Scientist: A tryptophan on a strand marks the binding site of our target, a DUF1488 family protein from Burkholderia.

The target sequence is: MDRSSLVWAGVPHSSDGVVFQVRVGRGLQRFHVSRLILEKACDLERLASDARQLECFYEHLAPILAVARKTRSAAKADTVSLNVSDFVRPGSTRAGQDARAGMR

The starting minibinder, 92 residues long, is: SLEAYLFVFRSKKGKELLILNFQLTENEDGKKVLGLSVNFKKLLSKERQKKIKKNIESIFKEKDPGKYYIILVDASKITLEEVKKLVKKILQ

Modelled complex:
């Protein structure tokens, strides 16, 4: 299985970012990318709606998945939270706004 | 790369009521599947939420009460038009 093995993504009840599940080898692992990470590393505007969080998540899917693959699950955590320190903010260039997820 | 079909339903005032997020991906066997995650917003009535959940459960297998459904569908030929039909069934 490769990097394109995202199974699903959704916004939790708290509206704090995106919870998603990835196929890792033969298993599945849930991750959480917080609203803070989306704001600081993925160009999400403050007070963004749930739909905007998902759009932002898909626009930056490749770097988010790269961080997720490097983040080890300690002690079989059901959901592994990503850390903002693991991200390099794309800055003001267009690189961090690639249109990777289709919106139809 | 992964594709998703995001359907956002809003009130007349523009407030989000419901988000249906369909993800086209592969299962462990390499078969194309369609996943669905649902986000119910507070402004959507409880009666409507219950109806939508029941419609989804009649169409798809539900595995996680925490907001997602895993759909075991051979989605190798799924199109946007077919997804729109699913949306209509979900919203009946």
């Amino acid at each position: 299985m490769d990097r394109s093995s995202l199974v699903w993504a959704g916004v939790p009840h708290s509206s704090d970012g995106v919870v998603f599940q990835v196929r890792v080898g033969r298993g599945l692992q849930r991750f959480h990318v917080s609203r803070l990470i989306l704001e600081k590393a993925c160009d999400l505007e403050r007070l963004a709606s749930d739909a905007r969080q998902l759009e932002c998540f898909y626009e930056h899917l490749a770097p988010i998945l790269a961080v997720a693959r490097k983040t080890r699950s300690a002690a079989k955590a059901d959901t592994v939270s990503l850390n903002v320190s693991d991200f390099v903010r794309p800055g003001s260039t267009r690189a961090g706004q690639d249109a990777r997820a289709g919106m139809r | 790369s992964l594709e998703a079909y995001l359907f956002v339903f809003r009130s007349k005032k523009g407030k989000e009521l419901l988000i249906l997020n369909f993800q086209l991906t592969e299962n462990e066997d390499g078969k194309k599947v369609l996943g669905l995650s649902v986000n119910f917003k507070k402004l959507l009535s409880k009666e409507r939420q219950k109806k939508i959940k029941k419609n989804i459960e009649s169409i798809f297998k539900e595995k996680d009460p925490g907001k997602y459904y895993i759909i075991l569908v051979d989605a190798s030929k799924i199109t946007l038009e077919e997804v729109k039909k699913l949306v209509k069934k979900i919203l009946q």

Colleague: That is target Trp8, and the site also takes in a loop around His13 and a helix bearing Asp50, Leu54 and Tyr58. Every structure and binding effect here comes from a prediction model, not a laboratory measurement.

Scientist: Take leucine in place of Asn21, on the binder's second strand, and lysine in place of Asn39, on its third. Asn21 hydrogen-bonds to target Ala9 and Tyr58, while Asn39 grazes target Val11. Does predicted binding rise?

Colleague: Yes, greatly, and this variant becomes the parent for further mutations. Leu21 nestles against target Ala9, Leu54 and Tyr58. Lys39 hydrogen-bonds to the target's Pro12 backbone and Ser15, touches His13 and forms a salt bridge with Asp50. Either mutation could account for the gain.

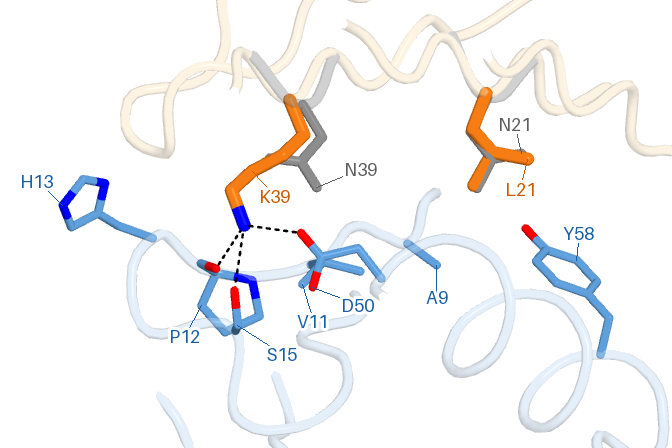
Leucine in place of Asn21 and lysine in place of Asn39, with old side chains gray, new ones orange and target residues, including Asp50 and Tyr58, blue. These views use one predicted model apiece and draw its polar contacts as dashes; a bond that most other predictions lack is treated as absent in the text.

Scientist: How would you classify the predicted effect of aspartate in place of Thr25 with asparagine in place of Lys39? Thr25, on the second strand, meets the target's Leu6 backbone and Val7, and Lys39 links its loop and helix.

Colleague: Binding is sharply decreased, with no reliable placement of the binder. Losing the lysine's contacts is a plausible cause, but the aspartate may contribute.

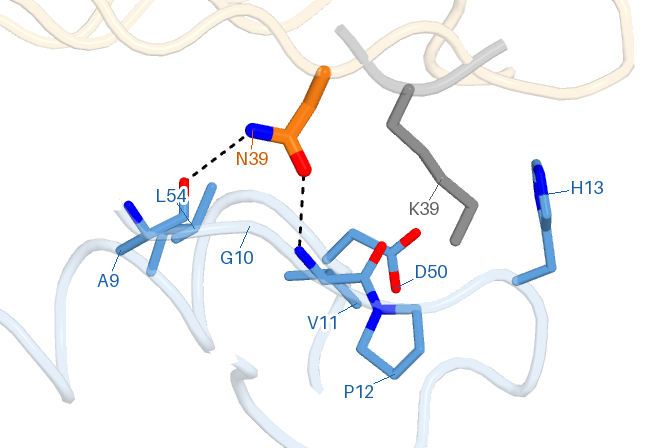
Asparagine in place of Lys39, near target Pro12, His13 and Asp50.

Scientist: Would histidine in place of Glu26 with alanine in place of Ser37 mature affinity? Second-strand Glu26 bonds through its backbone to target Arg23, and third-strand Ser37 to the backbone of target Ala9.

Colleague: No, modelled affinity erodes badly, and the binding arrangement is uncertain. Alanine lacks serine's hydrogen-bonding hydroxyl, which may matter, though neither mutation is isolated.

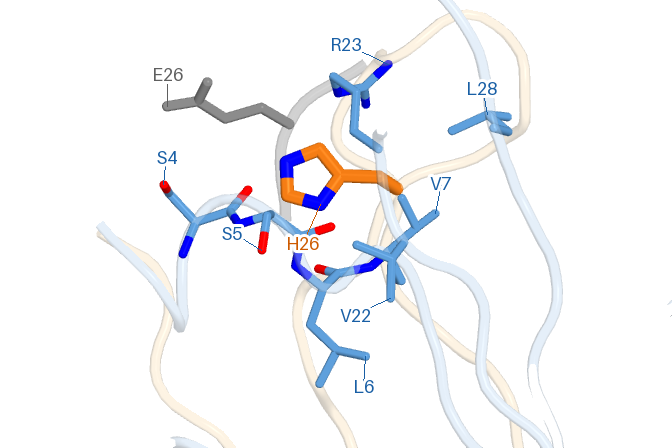
Histidine in place of Glu26, overlaid on the parent's pose near target Val7 and Arg23.

Scientist: Is phenylalanine in place of Leu2 with glycine in place of Tyr68 expected to increase affinity? Leu2, on the first strand, touches target Tyr58, and Tyr68, in a loop, rests on target Trp8.

Colleague: No, little change is expected, so the parent stays. Phe2 reaches target Leu6 and Tyr58, while Gly68 hardly meets target Trp8, which binder Ser37 now touches. Gains and losses may cancel.

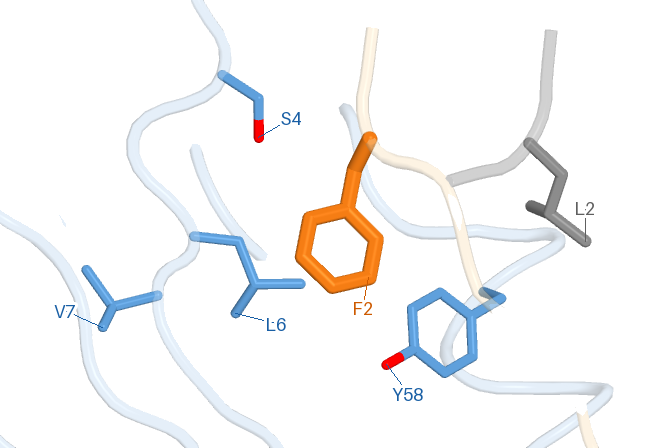
Phenylalanine in place of Leu2, near target Leu6 and Tyr58, with the parent overlaid on the new pose.

Scientist: Does isoleucine in place of Tyr68, removing the ring beside target Trp8, make a weaker binder?

Colleague: No, predicted binding is about unchanged. Ile68 still touches the tryptophan, though binder Leu6 loses target Leu54. The ring seems dispensable here.

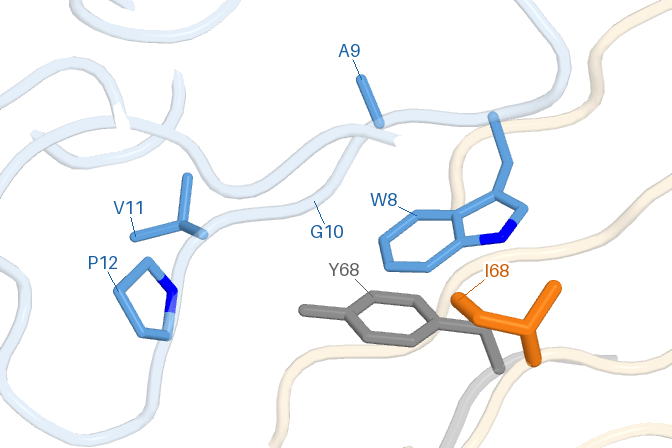
Isoleucine in place of Tyr68, near target Trp8 and Pro12.

Scientist: Is binding preserved, improved or reduced with valine in place of Lys39, which reaches target Pro12, His13, Ser15 and Asp50?

Colleague: Greatly reduced in the prediction, with no convincing pose. This single mutation shows that the lysine matters, probably because its length and charged tip make bonds that valine cannot.

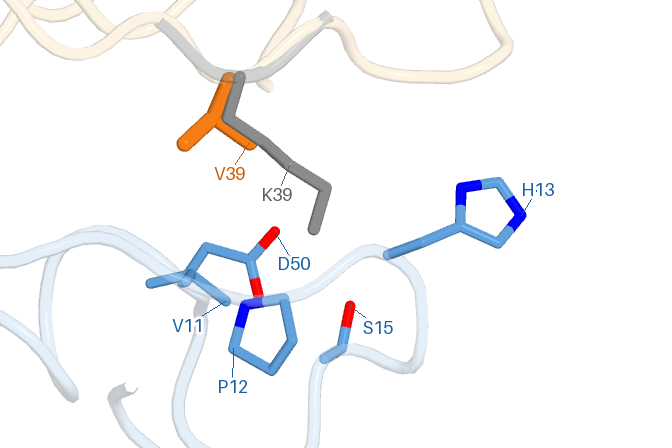
Valine in place of Lys39, overlaid on the parent's pose near target Ser15 and Asp50.

Scientist: Consider phenylalanine in place of Leu21, which touches target Ala9, Leu54 and Tyr58, and glutamate in place of Tyr68, beside target Trp8. Does binding rise?

Colleague: No, predicted binding falls steeply. Phe21 keeps only target Leu54, Glu68 pairs with target Arg30, and binder Leu6 and Thr25 lose packing. The ring may fit poorly, or the acid may be a poor neighbour for tryptophan.

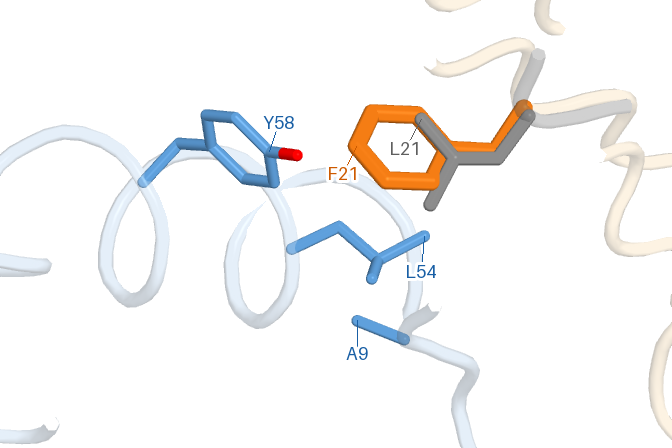
Phenylalanine in place of Leu21, near target Ala9, Leu54 and Tyr58.

Scientist: How would you classify isoleucine in place of Ala4, a first-strand residue against target Tyr58?

Colleague: Computed binding is increased, making this the new parent. Ile4 still meets that tyrosine, perhaps covering it better. The pose also shifts: binder Gln23 gains packing and a hydrogen bond with target Leu6, while binder Leu21, Thr25 and Tyr68 lose some packing. The benefit may therefore be partly indirect.

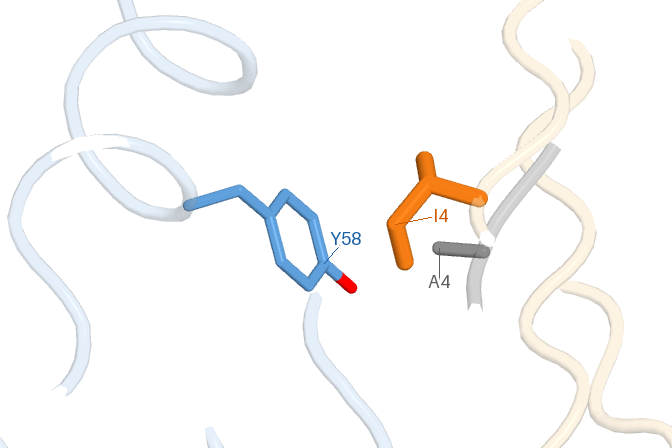
Isoleucine in place of Ala4, beside target Tyr58.

Scientist: Binder Glu16, in a loop, hydrogen-bonds to target Ser49 and the backbone of Asp50 and Ala51, yet lies near Asp50's negative charge. Would lysine in place of Glu16 mature affinity?

Colleague: No, predicted affinity erodes severely, leaving no dependable pose. Glutamate probably accepts hydrogen bonds from backbone amides at the start of the target helix, which lysine's side chain cannot do.

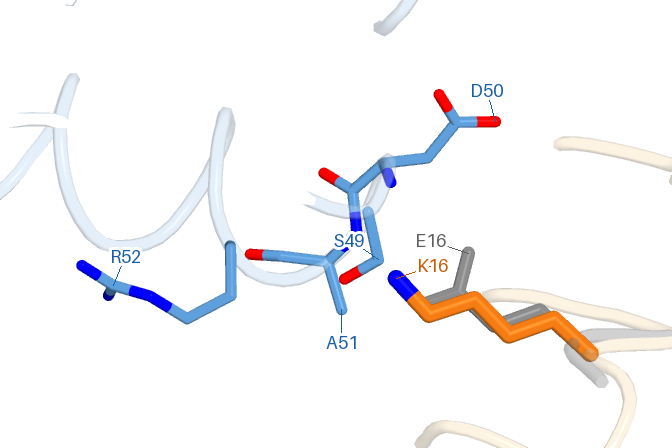
Lysine in place of Glu16, overlaid on the parent's pose near target Ser49, Asp50 and Ala51.

Scientist: Is tyrosine in place of Asn27 with glutamate in place of Lys41 expected to increase affinity? Second-strand Asn27 has no lasting target contact, and loop residue Lys41 forms a salt bridge with target Asp50.

Colleague: Yes, an increase is expected, and both carry forward. Tyr27 hydrogen-bonds to target Arg23, while Glu41 puts a like charge near target Asp50. Binder Thr25 gains target Ser4, and Lys39 trades its bond to target Pro12 for packing against Val11 and His13. These gains may outweigh the repulsion, but neither mutation can be credited alone.

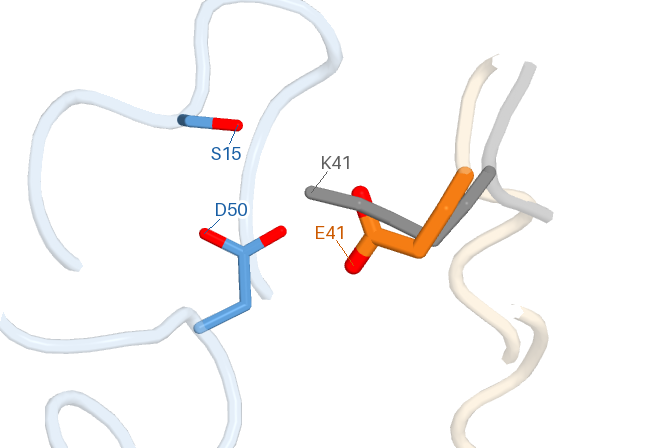
Glutamate in place of Lys41, near target Ser15 and Asp50.

Scientist: Binder Tyr68 now touches target Trp8, Pro12 and Val19. Does phenylalanine in place of Tyr68 weaken binding?

Colleague: No, modelled binding is essentially unchanged, and the parent stays. Phe68 keeps those contacts, suggesting the hydroxyl adds little.

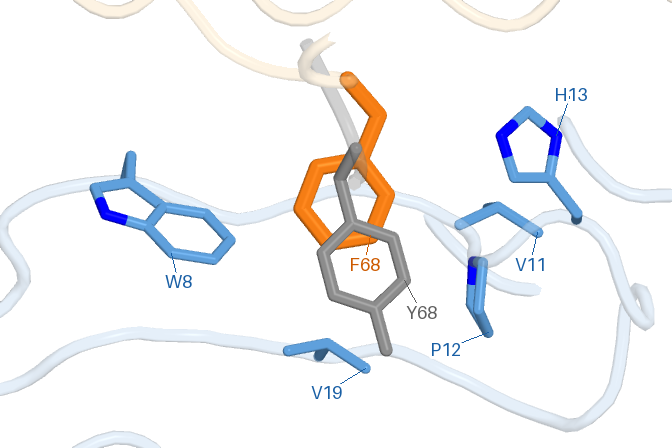
Phenylalanine in place of Tyr68, near target Trp8, Pro12 and Val19.

Scientist: Is binding preserved, improved or reduced with valine in place of Leu6, on the binder's first strand against target Glu55?

Colleague: Predicted binding is much reduced, and the binder finds no clear position. Valine may be too short to reach the helix.

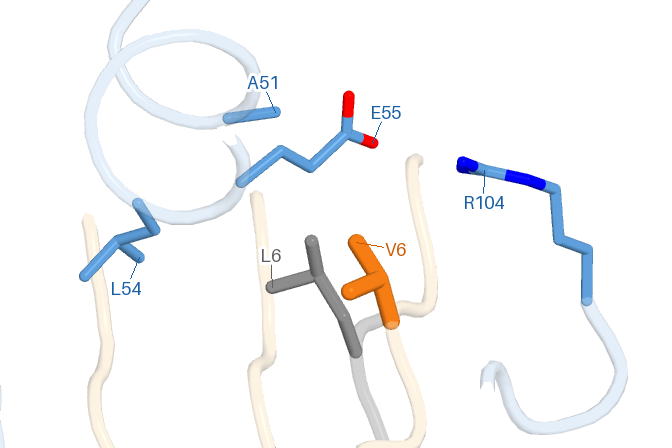
Valine in place of binder Leu6, near target Ala51, Leu54 and Glu55.

Scientist: In this parent, Glu16 still bonds to target Ser49, Asp50 and Ala51. Does binding rise with lysine in place of Glu16 here?

Colleague: No, it again falls steeply in the prediction, without a trustworthy pose. Even with binder Glu41 adding negative charge nearby, those hydrogen bonds apparently matter more than relieving repulsion.

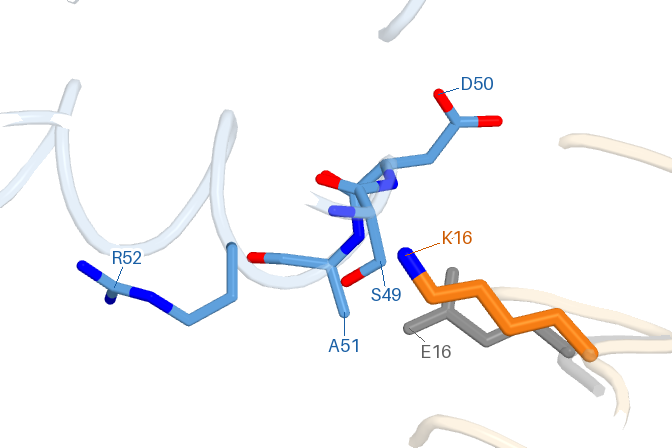
Lysine in place of Glu16, overlaid on this parent's pose near target Ser49, Asp50 and Ala51.

Scientist: How would you classify tryptophan in place of Leu72, a fourth-strand residue with no persistent target contact?

Colleague: Predicted binding is about unchanged. Trp72 makes no lasting contact either, so the added bulk probably lies outside the interface.

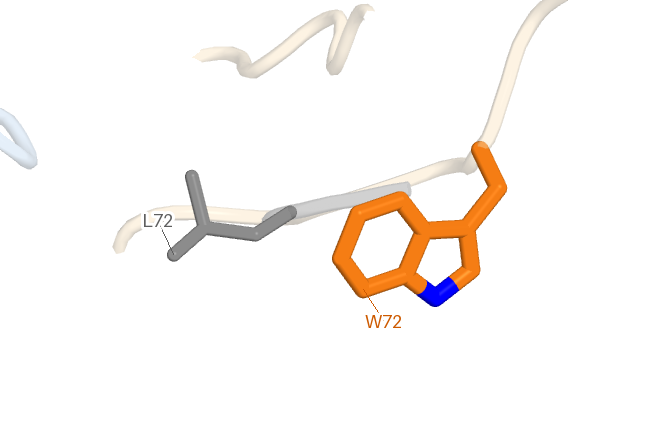
Tryptophan in place of Leu72, with the parent overlaid on the new pose and no target residue nearby.

Scientist: Would valine in place of Ile70 with alanine in place of Leu72 mature affinity? Of these, only loop residue Ile70 touches the target, at Trp8.

Colleague: No, computed affinity stays flat. Neither new residue holds a target contact, binder Tyr68 loses target Pro12, and binder Asp64 pairs with target Arg30. The lost packing seems minor or compensated.

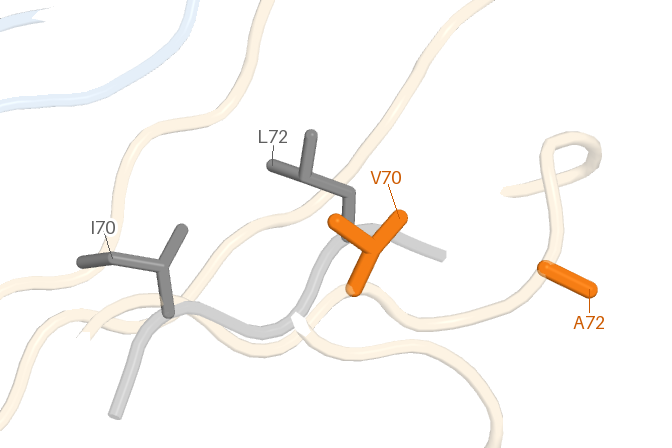
Valine in place of Ile70 and alanine in place of Leu72, with the parent overlaid on the new pose and no target residue nearby.

Scientist: Is glutamine in place of Glu16 with arginine in place of Tyr68 expected to increase affinity? Glu16 holds the start of the target helix, and Tyr68 covers target Trp8, Pro12 and Val19.

Colleague: No, a large decrease is expected. Gln16 engages only target Asp50, and Arg68 only target Trp8. Binder Ile19 also loses target Ala51, and Lys39 switches its hydrogen bond from target Ser15 to Pro12. Either mutation could be responsible.

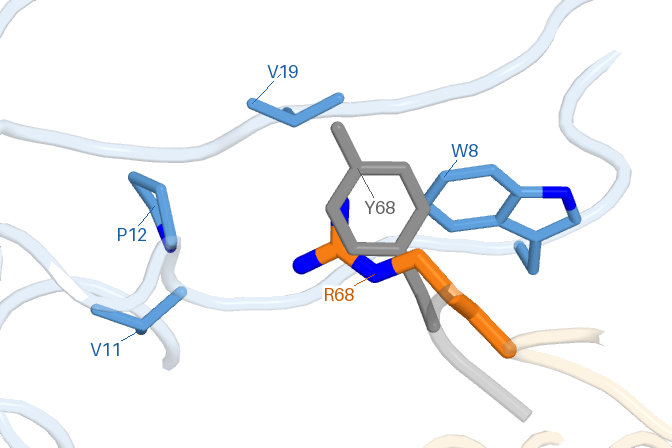
Arginine in place of Tyr68, near target Trp8, Pro12 and Val19, with the parent overlaid on the new pose.

Scientist: Does methionine in place of Glu16 with glutamine in place of Tyr27 make a weaker binder? The old residues bond to the target's helix start and Arg23, respectively.

Colleague: Yes, far weaker by prediction, with no settled pose. Methionine cannot reproduce glutamate's hydrogen bonds, which fits the other variants there, although losing the tyrosine may also hurt.

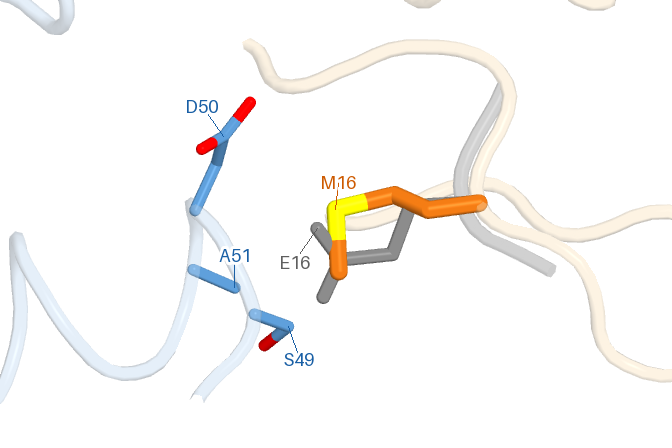
Methionine in place of Glu16, overlaid on the parent's pose near target Ser49, Asp50 and Ala51.

Scientist: Is binding preserved, improved or reduced with isoleucine in place of Lys39 and valine in place of Ile70? Lys39 spans the target's His13 loop and Asp50, while Ile70 touches target Trp8.

Colleague: Heavily reduced, as modelled. Ile39 touches target Val11 and Leu54 but makes no polar bonds, and Val70 keeps target Trp8. Since Val70 is tolerated in another variant, losing the lysine is the likelier cause.

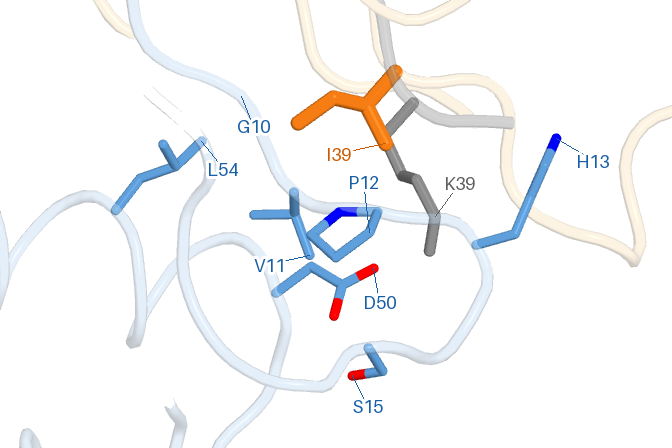
Isoleucine in place of Lys39, near target Val11, Asp50 and Leu54.

Scientist: Which design comes out best overall?

Colleague: The one carrying Ile4, Leu21, Tyr27, Lys39 and Glu41, with a confidently modelled interface and far better predicted binding than the start.

Its sequence is: SLEIYLFVFRSKKGKELLILLFQLTEYEDGKKVLGLSVKFEKLLSKERQKKIKKNIESIFKEKDPGKYYIILVDASKITLEEVKKLVKKILQ

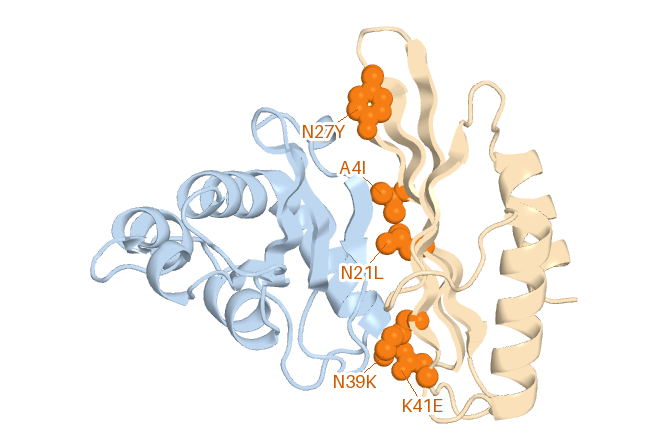
The whole final complex, with the target pale blue, the binder pale orange and side chains that differ from the start as orange spheres.

Scientist: So what does this target want from a binder?

Colleague: The predictions favor polar anchors around target Asp50: binder Glu16 accepting hydrogen bonds at the helix start, and binder Lys39 reaching both that aspartate and target Ser15. Along the target helix they favor sizeable aliphatic side chains, as with binder Ile4, Leu6 and Leu21. Binder Gln23 and Ser37 add hydrogen bonds to the target backbone, and Tyr27 to target Arg23, though their individual worth is unresolved.

Near target Trp8 there is more freedom, with tyrosine, phenylalanine or isoleucine serving at binder position 68, although the variants with a charge there, each carrying another mutation, fare badly. A ring at binder position 21 is similarly suspect. Above all, the predictions argue against shortening binder Leu6 or replacing Glu16 or Lys39.